The target is a DUF424 domain-containing protein from the archaeon *Halarchaeum*, DUF being the label for a domain of unknown function. Its sequence, which may be one domain of a longer protein, is: MSVRLTERRTDRGLLVAAADTGIVGETYDNGTVSVTVEASFYGDADAETTADELTESLGRASVANLVGDVAVTTAVDAGYVDEATVVDLGGVPHAQYLRM

The site on this protein is a mixed surface built mostly from strands and the loops beside them. Target Leu15, Val35, Val63, Val87 and Leu98 offer nonpolar patches, and Phe41 adds an aromatic ring from a helix. Between and around them lie polar groups, among them Asn65, His94 and Gln96. Charge gathers towards the edges: Arg8 and Arg12 are positive, Asp29 and Glu38 negative. The binder is a minibinder of 93 residues whose second helix lies across much of this surface, helped by its first strand, a loop before that helix and its C-terminal end. The starting sequence is: QKVKIILEVEEEIVEELLNIFKKIAEKFKDKGEKIIVKREDKNHISVEPDKKNIAYHAVLQVIIDYWHGGADGSGGDSKKVIKKIKKFVDSIR

The two are predicted to dock like this:
């Protein structure tokens, strides 16, 4: 399965945003927080790529924002995200990590 | 799993961003989460959430939105960044 992946260089390091291709454009809400999976942040069709490319990108990331089963599982399996910090957004996982 | 996150912030907006983190702490206090928020100096804010709590997620979302706004070449306007962040925090239930 594919993900959309965007890398942004910031003053503080590399920001990686990734989401499962199939959920881009959707809004998810778990009663406490609501997240819209915006293409302007996670990537449009030109940003479509593979879980392997996401793994490599995460290795360079100072901060990451990940939405969807493929994106989040990729990060957990690679050791970048602690599964205990994954938030359920009403059926879709959301994970963020910060390299200090 | 308490963590301490130290964020470097432009002096011109540090108080606004500090108040945003304090609002997160206030919203989650009624849910039983204690989040320590301090201004460490003129350019640094510290935020101390628990990694197992949804408040940690909200804190990281603000940080990421702040970093994203700084990376946006067309929109590097801090008032747009702060407005977006306030909308997110105001929406927290």
């Amino acid at each position: 399965m594919s993900v959309r992946l965007t890398e942004r260089r910031t003053d503080r390091g590399l920001l990686v945003a990734a989401a499962d291709t199939g959920i881009v454009g959707e809004t998810y809400d778990n009663g406490t927080v609501s997240v819209t999976v915006e293409a302007s942040f996670y990537g449009d069709a030109d940003a479509e790529t593979t879980a392997d490319e996401l793994t490599e990108s995460l290795g360079r990331a100072s901060v990451a924002n990940l939405v969807g089963d493929v994106a989040v599982t990729t990060a957990v399996d690679a050791g970048y995200v602690d599964e205990a910090t994954v938030v359920d957004l009403g059926g879709v996982p959301h994970a963020q990590y910060l390299r200090m | 799993q308490k963590v301490k996150i130290i964020l470097e912030v432009e002096e011109e907006i540090v108080e606004e961003l500090l108040n945003i983190f304090k609002k997160i702490a206030e919203k989650f206090k009624d849910k039983g989460e204690k989040i320590i928020v301090k201004r460490e100096d003129k350019n640094h804010i510290s935020v101390e959430p628990d990694k197992k709590n949804i408040a940690y997620h909200a804190v990281l979302q603000v940080i990421i939105d702040y970093w994203h706004g700084g990376a946006d070449g067309s929109g590097g306007d801090s008032k747009k960044v702060i407005k977006k962040i306030k909308k997110f925090v105001d929406s927290i239930r």

Both the structures and the outcomes discussed here are computed, by modelling each complex and judging its interface, and nothing is measured. Whether any of these designs binds is unknown. Each mutant is compared with the parent sequence, meaning the best design so far, and its edits are carried forward only if it replaces that parent.

The first mutant has leucine in place of Ile54 and serine in place of Ala71, both in helix 2 of the binder. It comes out level with the parent sequence in the prediction, which stays as it is. Ile54 rests against target Thr32 and Val33; Leu54 keeps both and also reaches Val87. Residue 71 sits against target Thr10 before and after. Leucine and isoleucine are similar in size and equally nonpolar, which probably explains why so little changes.

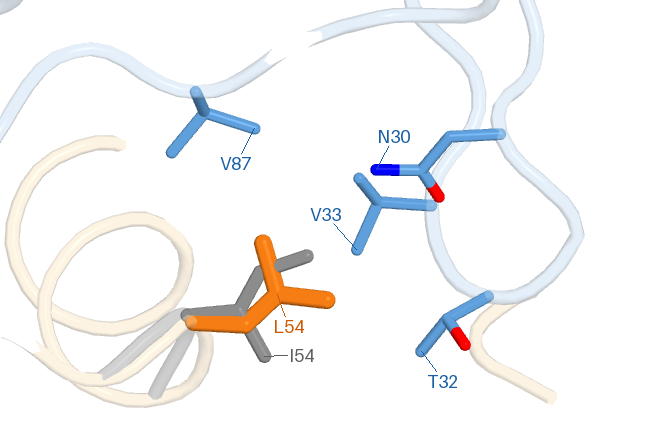
Leucine (orange) in place of binder Ile54 (gray), with target Asn30, Thr32, Val33 and Val87 in blue. Here and below, any dashes link polar atoms that lie close in one sampled model; the text counts only contacts that most of the models share.

Another mutant carries aspartate in place of Gln61 and valine in place of Ile64. Again the prediction separates it from the parent sequence by next to nothing, and the parent is kept. The backbone of Gln61 hydrogen-bonds to target Gln96, whereas Asp61 makes its bond to Gln96 through the side chain. Val64 still covers target Phe41 and Val63 but loses Gln96, as expected of a shorter side chain. Nearby, binder His57 gives up its contact and hydrogen bond with target His94, gaining a side-chain bond to the backbone of Thr85 and a contact with Ala95, while Lys51 leaves Thr85.

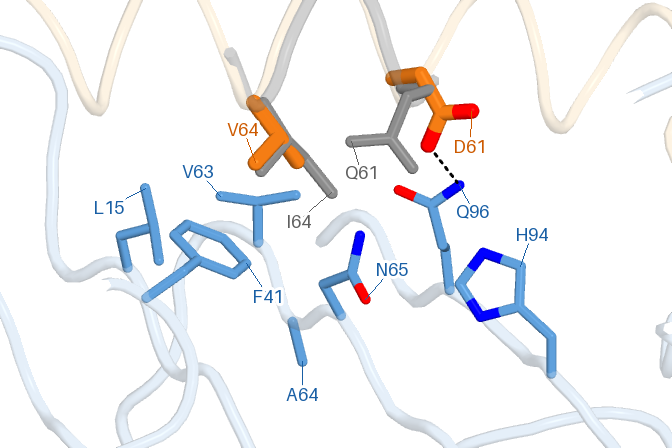
Aspartate in place of binder Gln61 and valine in place of Ile64, with target Leu15, Phe41, Val63, Ala64, Asn65, His94 and Gln96.

With aspartate in place of Glu8 in strand 1 and arginine in place of Gln61, the mutant is once more about equal to the parent sequence in the prediction, and neither edit is carried forward. Asp8 keeps the backbone hydrogen bond that Glu8 makes to target Arg12, and it keeps the negative charge too. Arg61 loses the backbone bond to target Gln96 and only brushes Ser34, Val35 and Gln96. Position 61 seems able to change character here without much predicted cost.

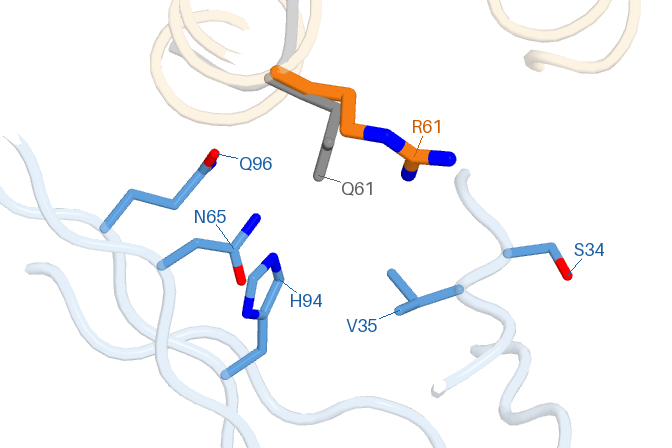
Arginine in place of binder Gln61, with target Ser34, Val35, Asn65, His94 and Gln96.

Next come phenylalanine in place of Lys52, in the loop before helix 2, and alanine in place of His68, within that helix. This mutant comes out ahead in the prediction and becomes the parent sequence, so both edits are carried forward. Lys52 has no lasting contact with the target, while Phe52 lies against target Ala84 and Thr85. His68 hydrogen-bonds to target Arg8 and touches both Arg8 and Phe41; Ala68 keeps only Phe41. The new nonpolar contact of the ring may outweigh the lost hydrogen bond, but the two edits are not separated.

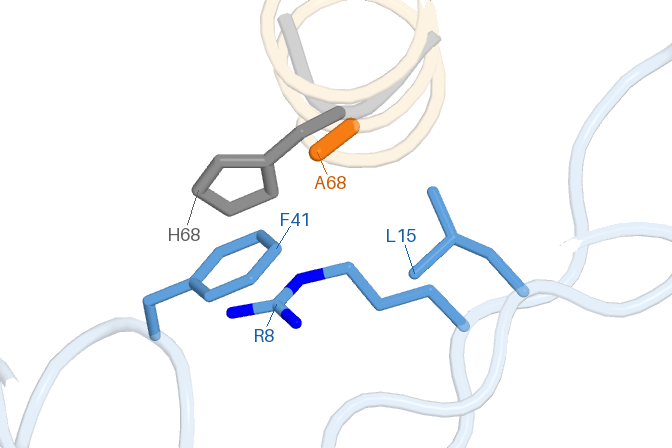
Alanine in place of binder His68, with target Arg8, Leu15 and Phe41.

In the following mutant, asparagine stands in place of Gln61 and aspartate in place of Ile92, near the C-terminal end. It falls far behind the parent sequence in the prediction, and the parent stands. Gln61 now grazes target Val35, Asn65, His94 and Gln96, and Ile92 grazes Thr32 and Val33. The model places neither replacement with confidence, so there are no new contacts to compare. A negative charge beside nonpolar Val33 is a plausible part of the trouble, though the edits cannot be told apart.

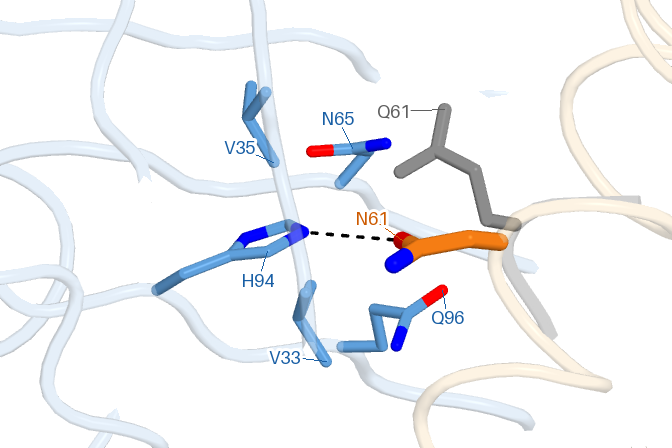
Asparagine in place of binder Gln61, with target Val33, Val35, Asn65, His94 and Gln96.

Arginine in place of Phe52 and leucine in place of Arg93 make up the next mutant, which comes out behind in the prediction and leaves the parent sequence unchanged. Arg52 loses the contacts of Phe52 with target Ala84 and Thr85. Arg93 forms a salt bridge with target Asp29 and rests on Gly31; Leu93 has neither, though it touches Thr32 and keeps the backbone-to-backbone hydrogen bond there. Leucine has no charge to offer Asp29, a likely contributor to the result. Elsewhere, binder Glu8 loses its backbone bond to target Arg12 and Lys51 its contact with Thr85, while the side chain of Gln61 gains a bond to target Asn65.

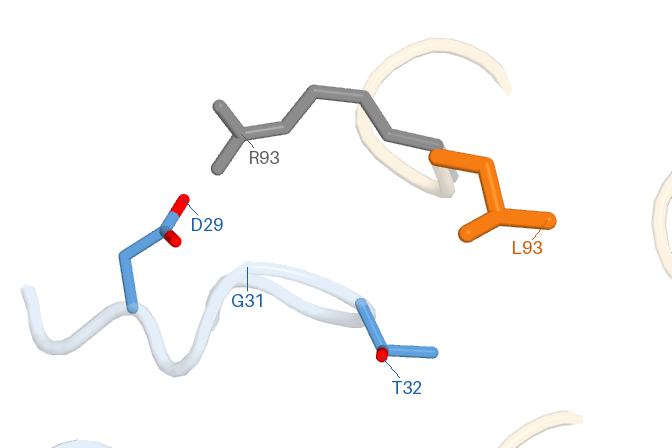
Leucine in place of binder Arg93, with target Asp29, Gly31 and Thr32.

The mutant with tryptophan in place of Tyr56 and alanine in place of Gly69, both in helix 2, comes out far ahead in the prediction. It is the new parent sequence and keeps both edits. Neither position holds a lasting contact with the target before or after. The changes appear around them: binder Phe52 shifts from target Ala84 to Val87, and Ala68 and Asp72 come to rest on Arg8, while the Glu8 backbone bond to Arg12 and the Lys51 contact with Thr85 disappear. Alanine generally suits a helix better than glycine, so a steadier helix may help, but the contacts alone do not explain so large a gain.

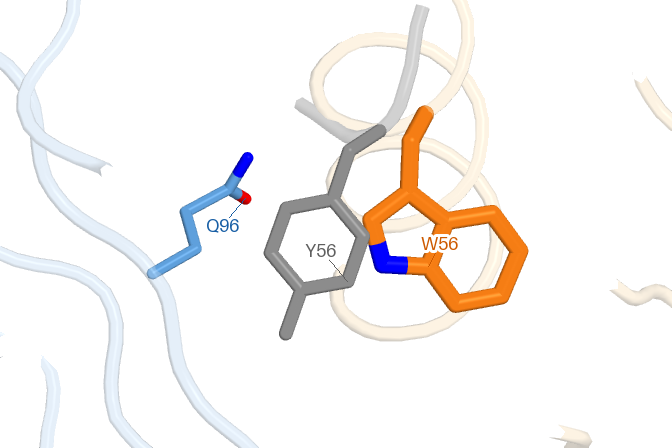
Tryptophan in place of binder Tyr56, with target Gln96.

Leucine in place of His57, in helix 2, and tyrosine in place of Phe88, in helix 3, give a mutant that lands far behind the parent sequence in the prediction; neither is kept. His57 touches target Val87, His94, Ala95 and Gln96, hydrogen-bonds through its side chain to His94 and Gln96, and adds a backbone bond to Gln96. Leu57 retains only the contacts with Val87 and His94. Leucine cannot replace the polar side-chain bonds, which probably matters. Residue 88 brushes target Val33 and Ser34 in either form. Binder Phe52 and Ile54 also leave Val87, and Ile64 leaves Leu15, while Ile92 gains Val33.

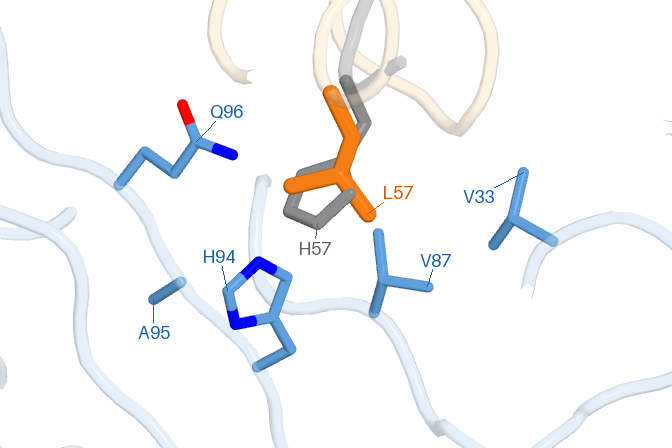
Leucine in place of binder His57, with target Val33, Val87, His94, Ala95 and Gln96.

Glutamine in place of Leu60, in helix 2, is paired with leucine in place of Ser78, in helix 3. The prediction puts this mutant behind, and the parent sequence remains. Leu60 lies against target Gln96; Gln60 does too, and also touches Leu98. Position 78 has no lasting target contact in either form. Binder Ile64 loses Phe41 and Ala68 loses Arg8, whereas Ile63 gains Leu98 and Arg93 gains Gly31. With contacts both won and lost, the interface gives no clear reason for the decline.

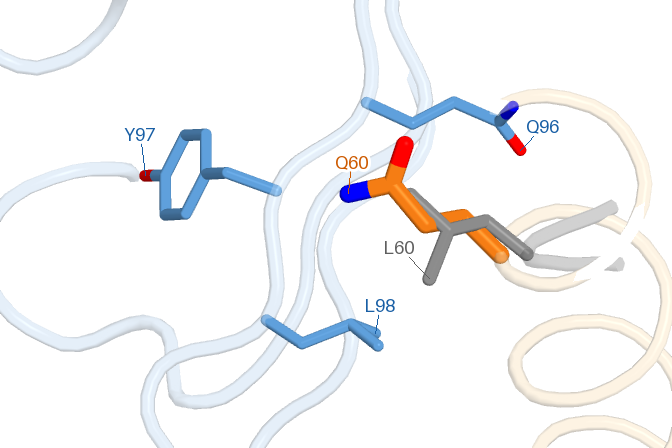
Glutamine in place of binder Leu60, with target Gln96, Tyr97 and Leu98.

A further mutant tries phenylalanine in place of Leu60 and glycine in place of Asp65, one helix turn or so further on. It is far behind in the prediction, and the parent sequence holds. Phe60 touches target Tyr97 and Leu98 as well as Gln96, more than Leu60 does. Asp65 only skims target Phe41, and Gly65 has no lasting contact; binder Phe52 also loses Val87. The added ring contacts evidently do not make up for whatever else is lost, and the contacts do not show which edit is responsible.

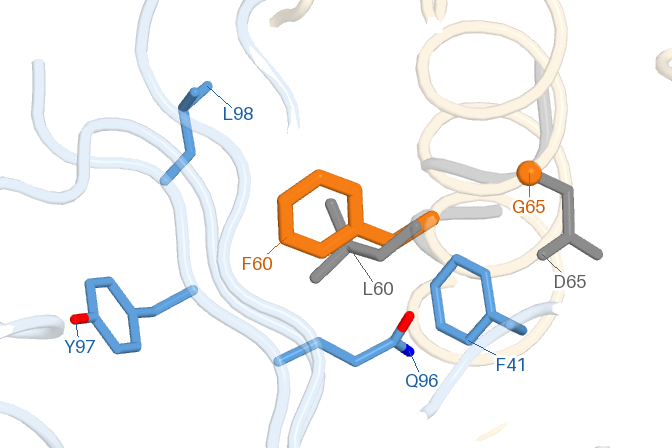
Phenylalanine in place of binder Leu60 and glycine in place of Asp65, with target Phe41, Gln96, Tyr97 and Leu98.

Tyrosine in place of Leu60 now appears together with glycine in place of Ala68. This mutant also comes out far behind in the prediction and is set aside. In the parent sequence Leu60 covers target Gln96, and Ala68 touches Arg8 and Phe41. Neither Tyr60 nor Gly68 is placed with confidence, so the model offers no contacts from which to explain the drop.

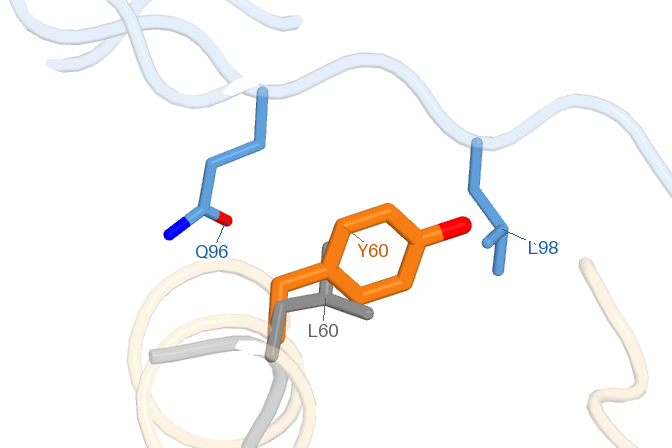
Tyrosine in place of binder Leu60, with target Gln96 and Leu98.

Two more helix 2 edits follow: threonine in place of Ile64 and phenylalanine in place of Ala71. The mutant is far behind in the prediction, so the parent sequence is retained. Ile64 is a central nonpolar contact, covering target Leu15, Phe41, Val63, Asn65, Gln96 and Leu98. Thr64 exchanges that cover for hydrogen bonds to Asn65 and Gln96, a poor trade, perhaps, where so many neighbours are nonpolar. Ala71 rests on target Arg8, but Phe71 merely grazes Asp11, and binder Asp72 loses both its contact and its salt bridge with Arg8. Gln61 gains a bond to Asn65 and Arg93 a contact with Gly31.

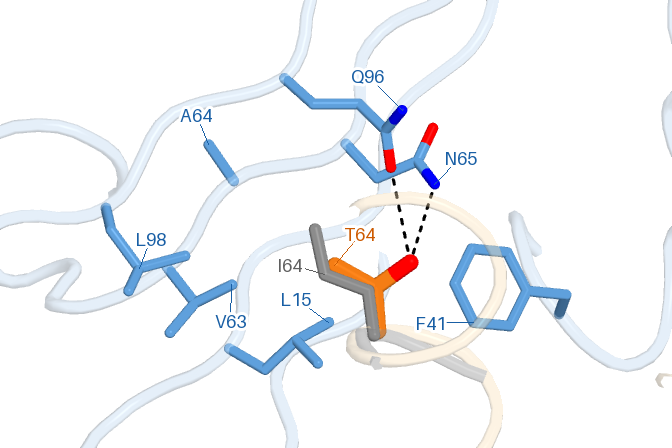
Threonine in place of binder Ile64, with target Leu15, Phe41, Val63, Ala64, Asn65, Gln96 and Leu98.

Methionine in place of Leu60 and serine in place of Asp72 form a mutant that is likewise far behind the parent sequence in the prediction, and neither edit survives. Met60 keeps the contact with target Gln96. Asp72 touches Arg8 and forms a salt bridge with it; Ser72 does neither. Uncharged serine cannot pair with the arginine, which likely accounts for part of the loss. Binder Ala68 also leaves Arg8, and Lys84 loses its salt bridge with target Glu38, while Arg93 gains Gly31.

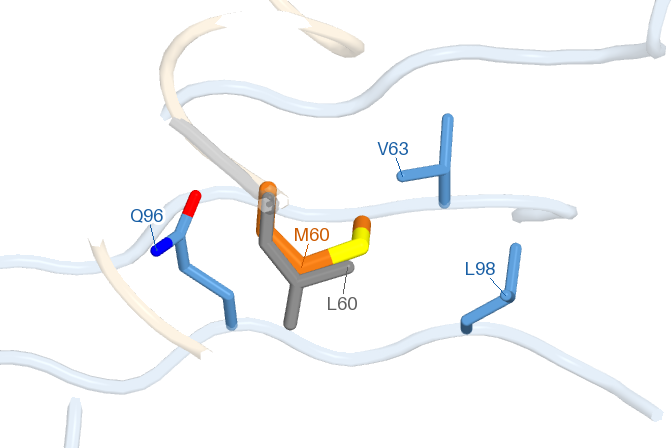
Methionine in place of binder Leu60, with target Val63, Gln96 and Leu98.

Tyrosine then goes in at two places, in place of Ile6 in strand 1 and in place of Ile54 in helix 2. The outcome is far behind in the prediction, and the parent sequence is unchanged. Ile6 hydrogen-bonds to target Arg12 through its backbone, and Tyr6 has no lasting contact at all. Tyr54 still touches Val87, as Ile54 does, but binder Phe52 leaves that same valine, and Lys84 loses its salt bridge with Glu38. Tyrosine is much bulkier than isoleucine, so crowding is a possible cause at either position.

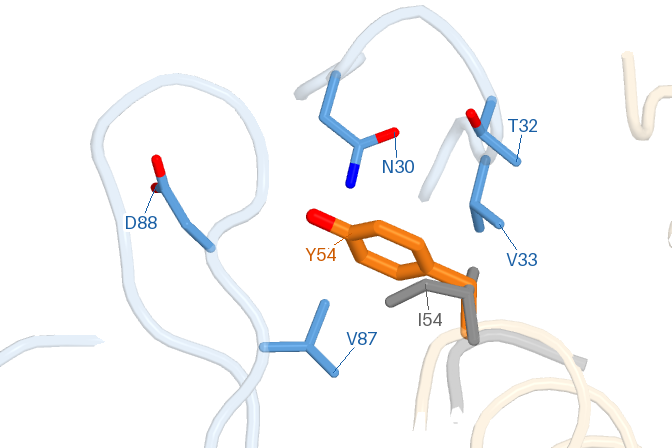
Tyrosine in place of binder Ile54, with target Asn30, Thr32, Val33, Val87 and Asp88.

Leucine replaces two residues in the next mutant, in place of Phe52 and in place of Ile64. In the prediction it comes out far behind, and the parent sequence stays. Phe52 lies on target Thr85 and Val87, but Leu52 reaches only Thr85. Leu64 keeps Leu15, Val63, Asn65 and Gln96 and loses Phe41 and Leu98. Both edits stay nonpolar, so the smaller side chain at 52 and the altered branching at 64 may each cost some fit.

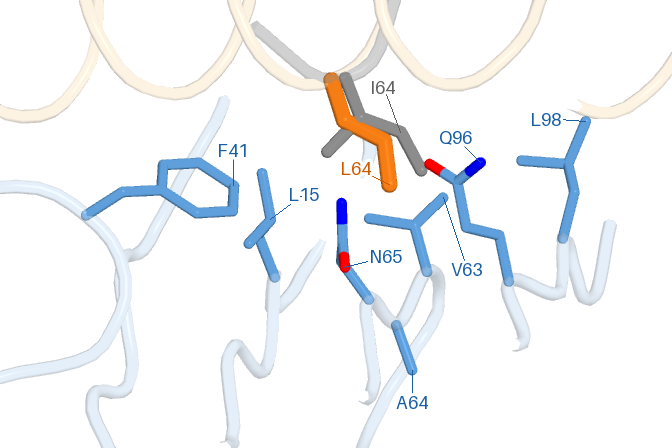
Leucine in place of binder Ile64, with target Leu15, Phe41, Val63, Ala64, Asn65, Gln96 and Leu98.

Valine in place of Ile5, in strand 1, joins tyrosine in place of Phe88, in helix 3. This mutant comes out ahead in the prediction and takes over as the parent sequence, with both edits carried forward. Val5 keeps the contact with target Leu98, and Tyr88 brushes Val33 and Ser34 just as Phe88 does. Binder Arg93 gains Gly31 and Ile64 loses Phe41. These small shifts do not explain the improvement or assign it to one edit.

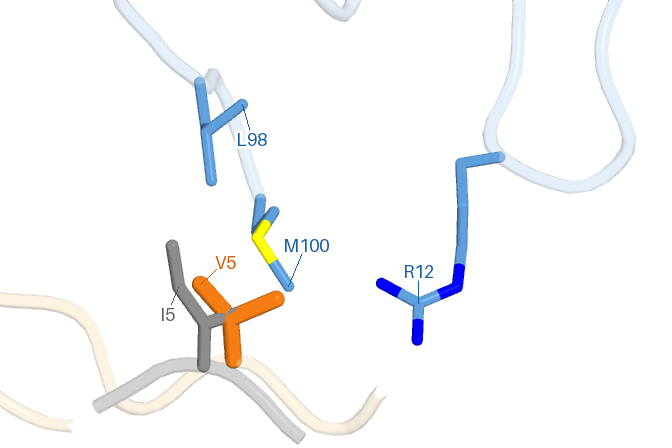
Valine in place of binder Ile5, with target Arg12, Leu98 and Met100.

Glutamate in place of Ile6 and serine in place of Ala71 bring no real change: the mutant is about level with the parent sequence in the prediction, and the parent is kept. Glu6 retains the backbone hydrogen bond to target Arg12, and Ser71 retains the contact with Arg8, although binder Ala68 loses its own. Because the bond at position 6 runs through the backbone, a different side chain can plausibly be tolerated there, provided the strand stays in place.

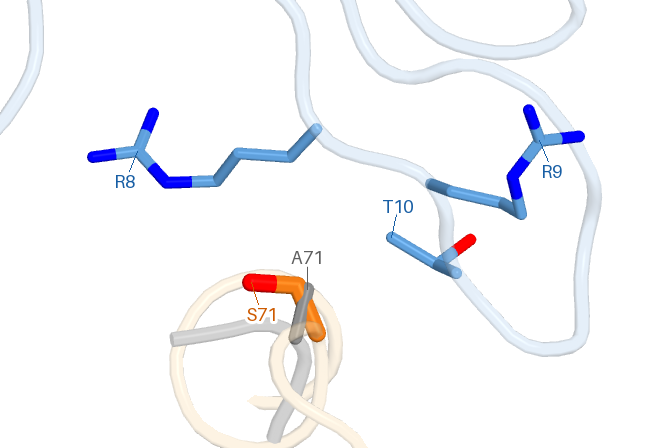
Serine in place of binder Ala71, with target Arg8, Arg9 and Thr10.

The serine in place of Ala71 is then combined with isoleucine in place of Val5, which restores the original residue in strand 1. This mutant is behind in the prediction, and the parent sequence keeps Val5 and Ala71. Ile5 still lies on target Leu98 and Ser71 on Arg8, but the backbone bond from binder Ile6 to Arg12 and the contact of Ala68 with Arg8 are gone. Since Ser71 also occurs in mutants that stay level, isoleucine at 5 is the likelier source of the loss, though it is not tested alone.

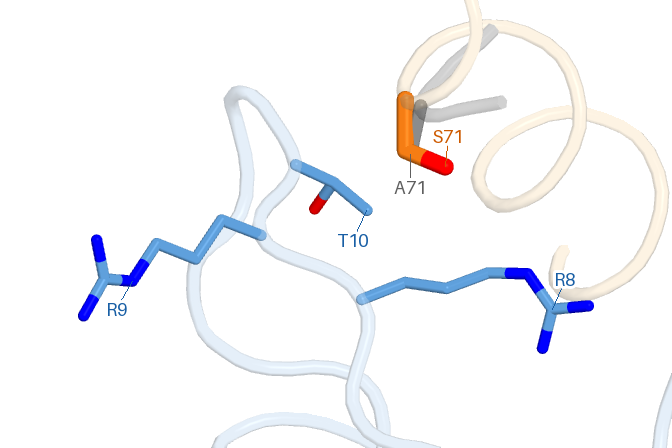
Serine in place of binder Ala71, in the mutant that also has isoleucine at position 5, with target Arg8, Arg9 and Thr10.

Tyrosine in place of Leu60 returns, this time with methionine in place of Asp65. The mutant finishes far behind the parent sequence in the prediction, and neither edit is adopted. Tyr60 is now placed clearly, touching target Tyr97 as well as the Gln96 and Leu98 that Leu60 already covers. Met65 loses the light contact of Asp65 with Phe41. Binder Gln61 gains bonds to Asn65 and, through its backbone, Gln96, and Ile64 regains Phe41. The visible contacts grow, so they do not explain the fall.

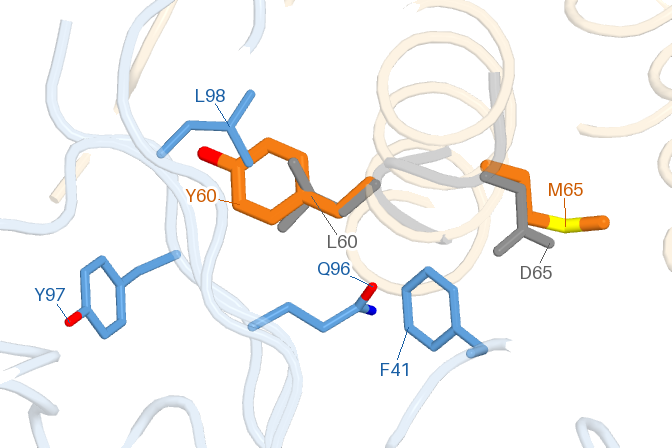
Tyrosine in place of binder Leu60 and methionine in place of Asp65, with target Phe41, Gln96, Tyr97 and Leu98.

The best design overall is therefore the parent sequence with Val5, Phe52, Trp56, Ala68, Ala69 and Tyr88, which comes out far ahead of the starting design in the prediction. Its sequence is: QKVKVILEVEEEIVEELLNIFKKIAEKFKDKGEKIIVKREDKNHISVEPDKFNIAWHAVLQVIIDYWAAGADGSGGDSKKVIKKIKKYVDSIR

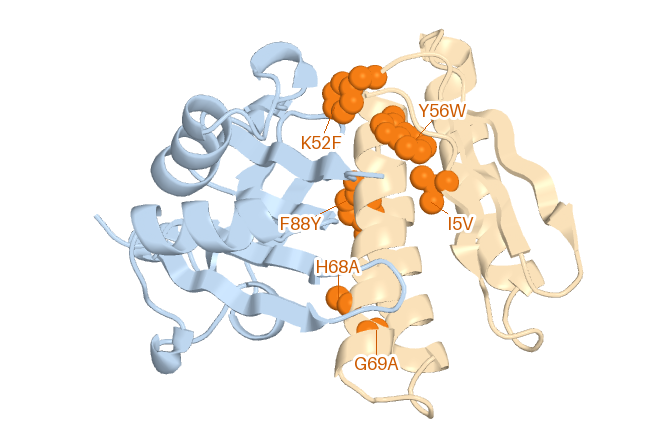
The whole final complex, with the target in pale blue, the binder in pale orange, and the side chains that differ from the starting design as orange spheres.

Taken together, the predictions favor a binder whose second helix presents a nonpolar core with polar and charged groups around it. At position 64, a branched nonpolar side chain suits target Leu15 and Val63: isoleucine is kept, valine is level in the starting design, and mutants with threonine or leucine fall far behind. Leucine is favored at 60, where glutamine, methionine, phenylalanine and tyrosine all appear in losing mutants, always beside a second edit. An aromatic ring at 52 is favored against Thr85 and Val87, over arginine or leucine. At 54, isoleucine or leucine serves, and tyrosine is best avoided.

Polar contacts need matching partners. Histidine at 57 suits target His94 and Gln96, aspartate at 72 pairs with Arg8, and arginine at 93 pairs with Asp29; each replacement that removes these bonds accompanies a predicted loss. Lysine at 84 can pair with Glu38, though it is never edited itself. In strand 1, valine at 5 meets Leu98, and position 6 needs its backbone near Arg12 more than any particular side chain. Small residues suit positions 68 and 71 beside Arg8, with alanine or serine acceptable at 71. The predictions also favor tryptophan at 56 and alanine at 69, which act without touching the target, so support within the binder deserves attention too. What to avoid is extra bulk at 60, polar groups in place of the nonpolar core, and the loss of a charge that faces its opposite. More contact is not by itself a reason to expect a better design.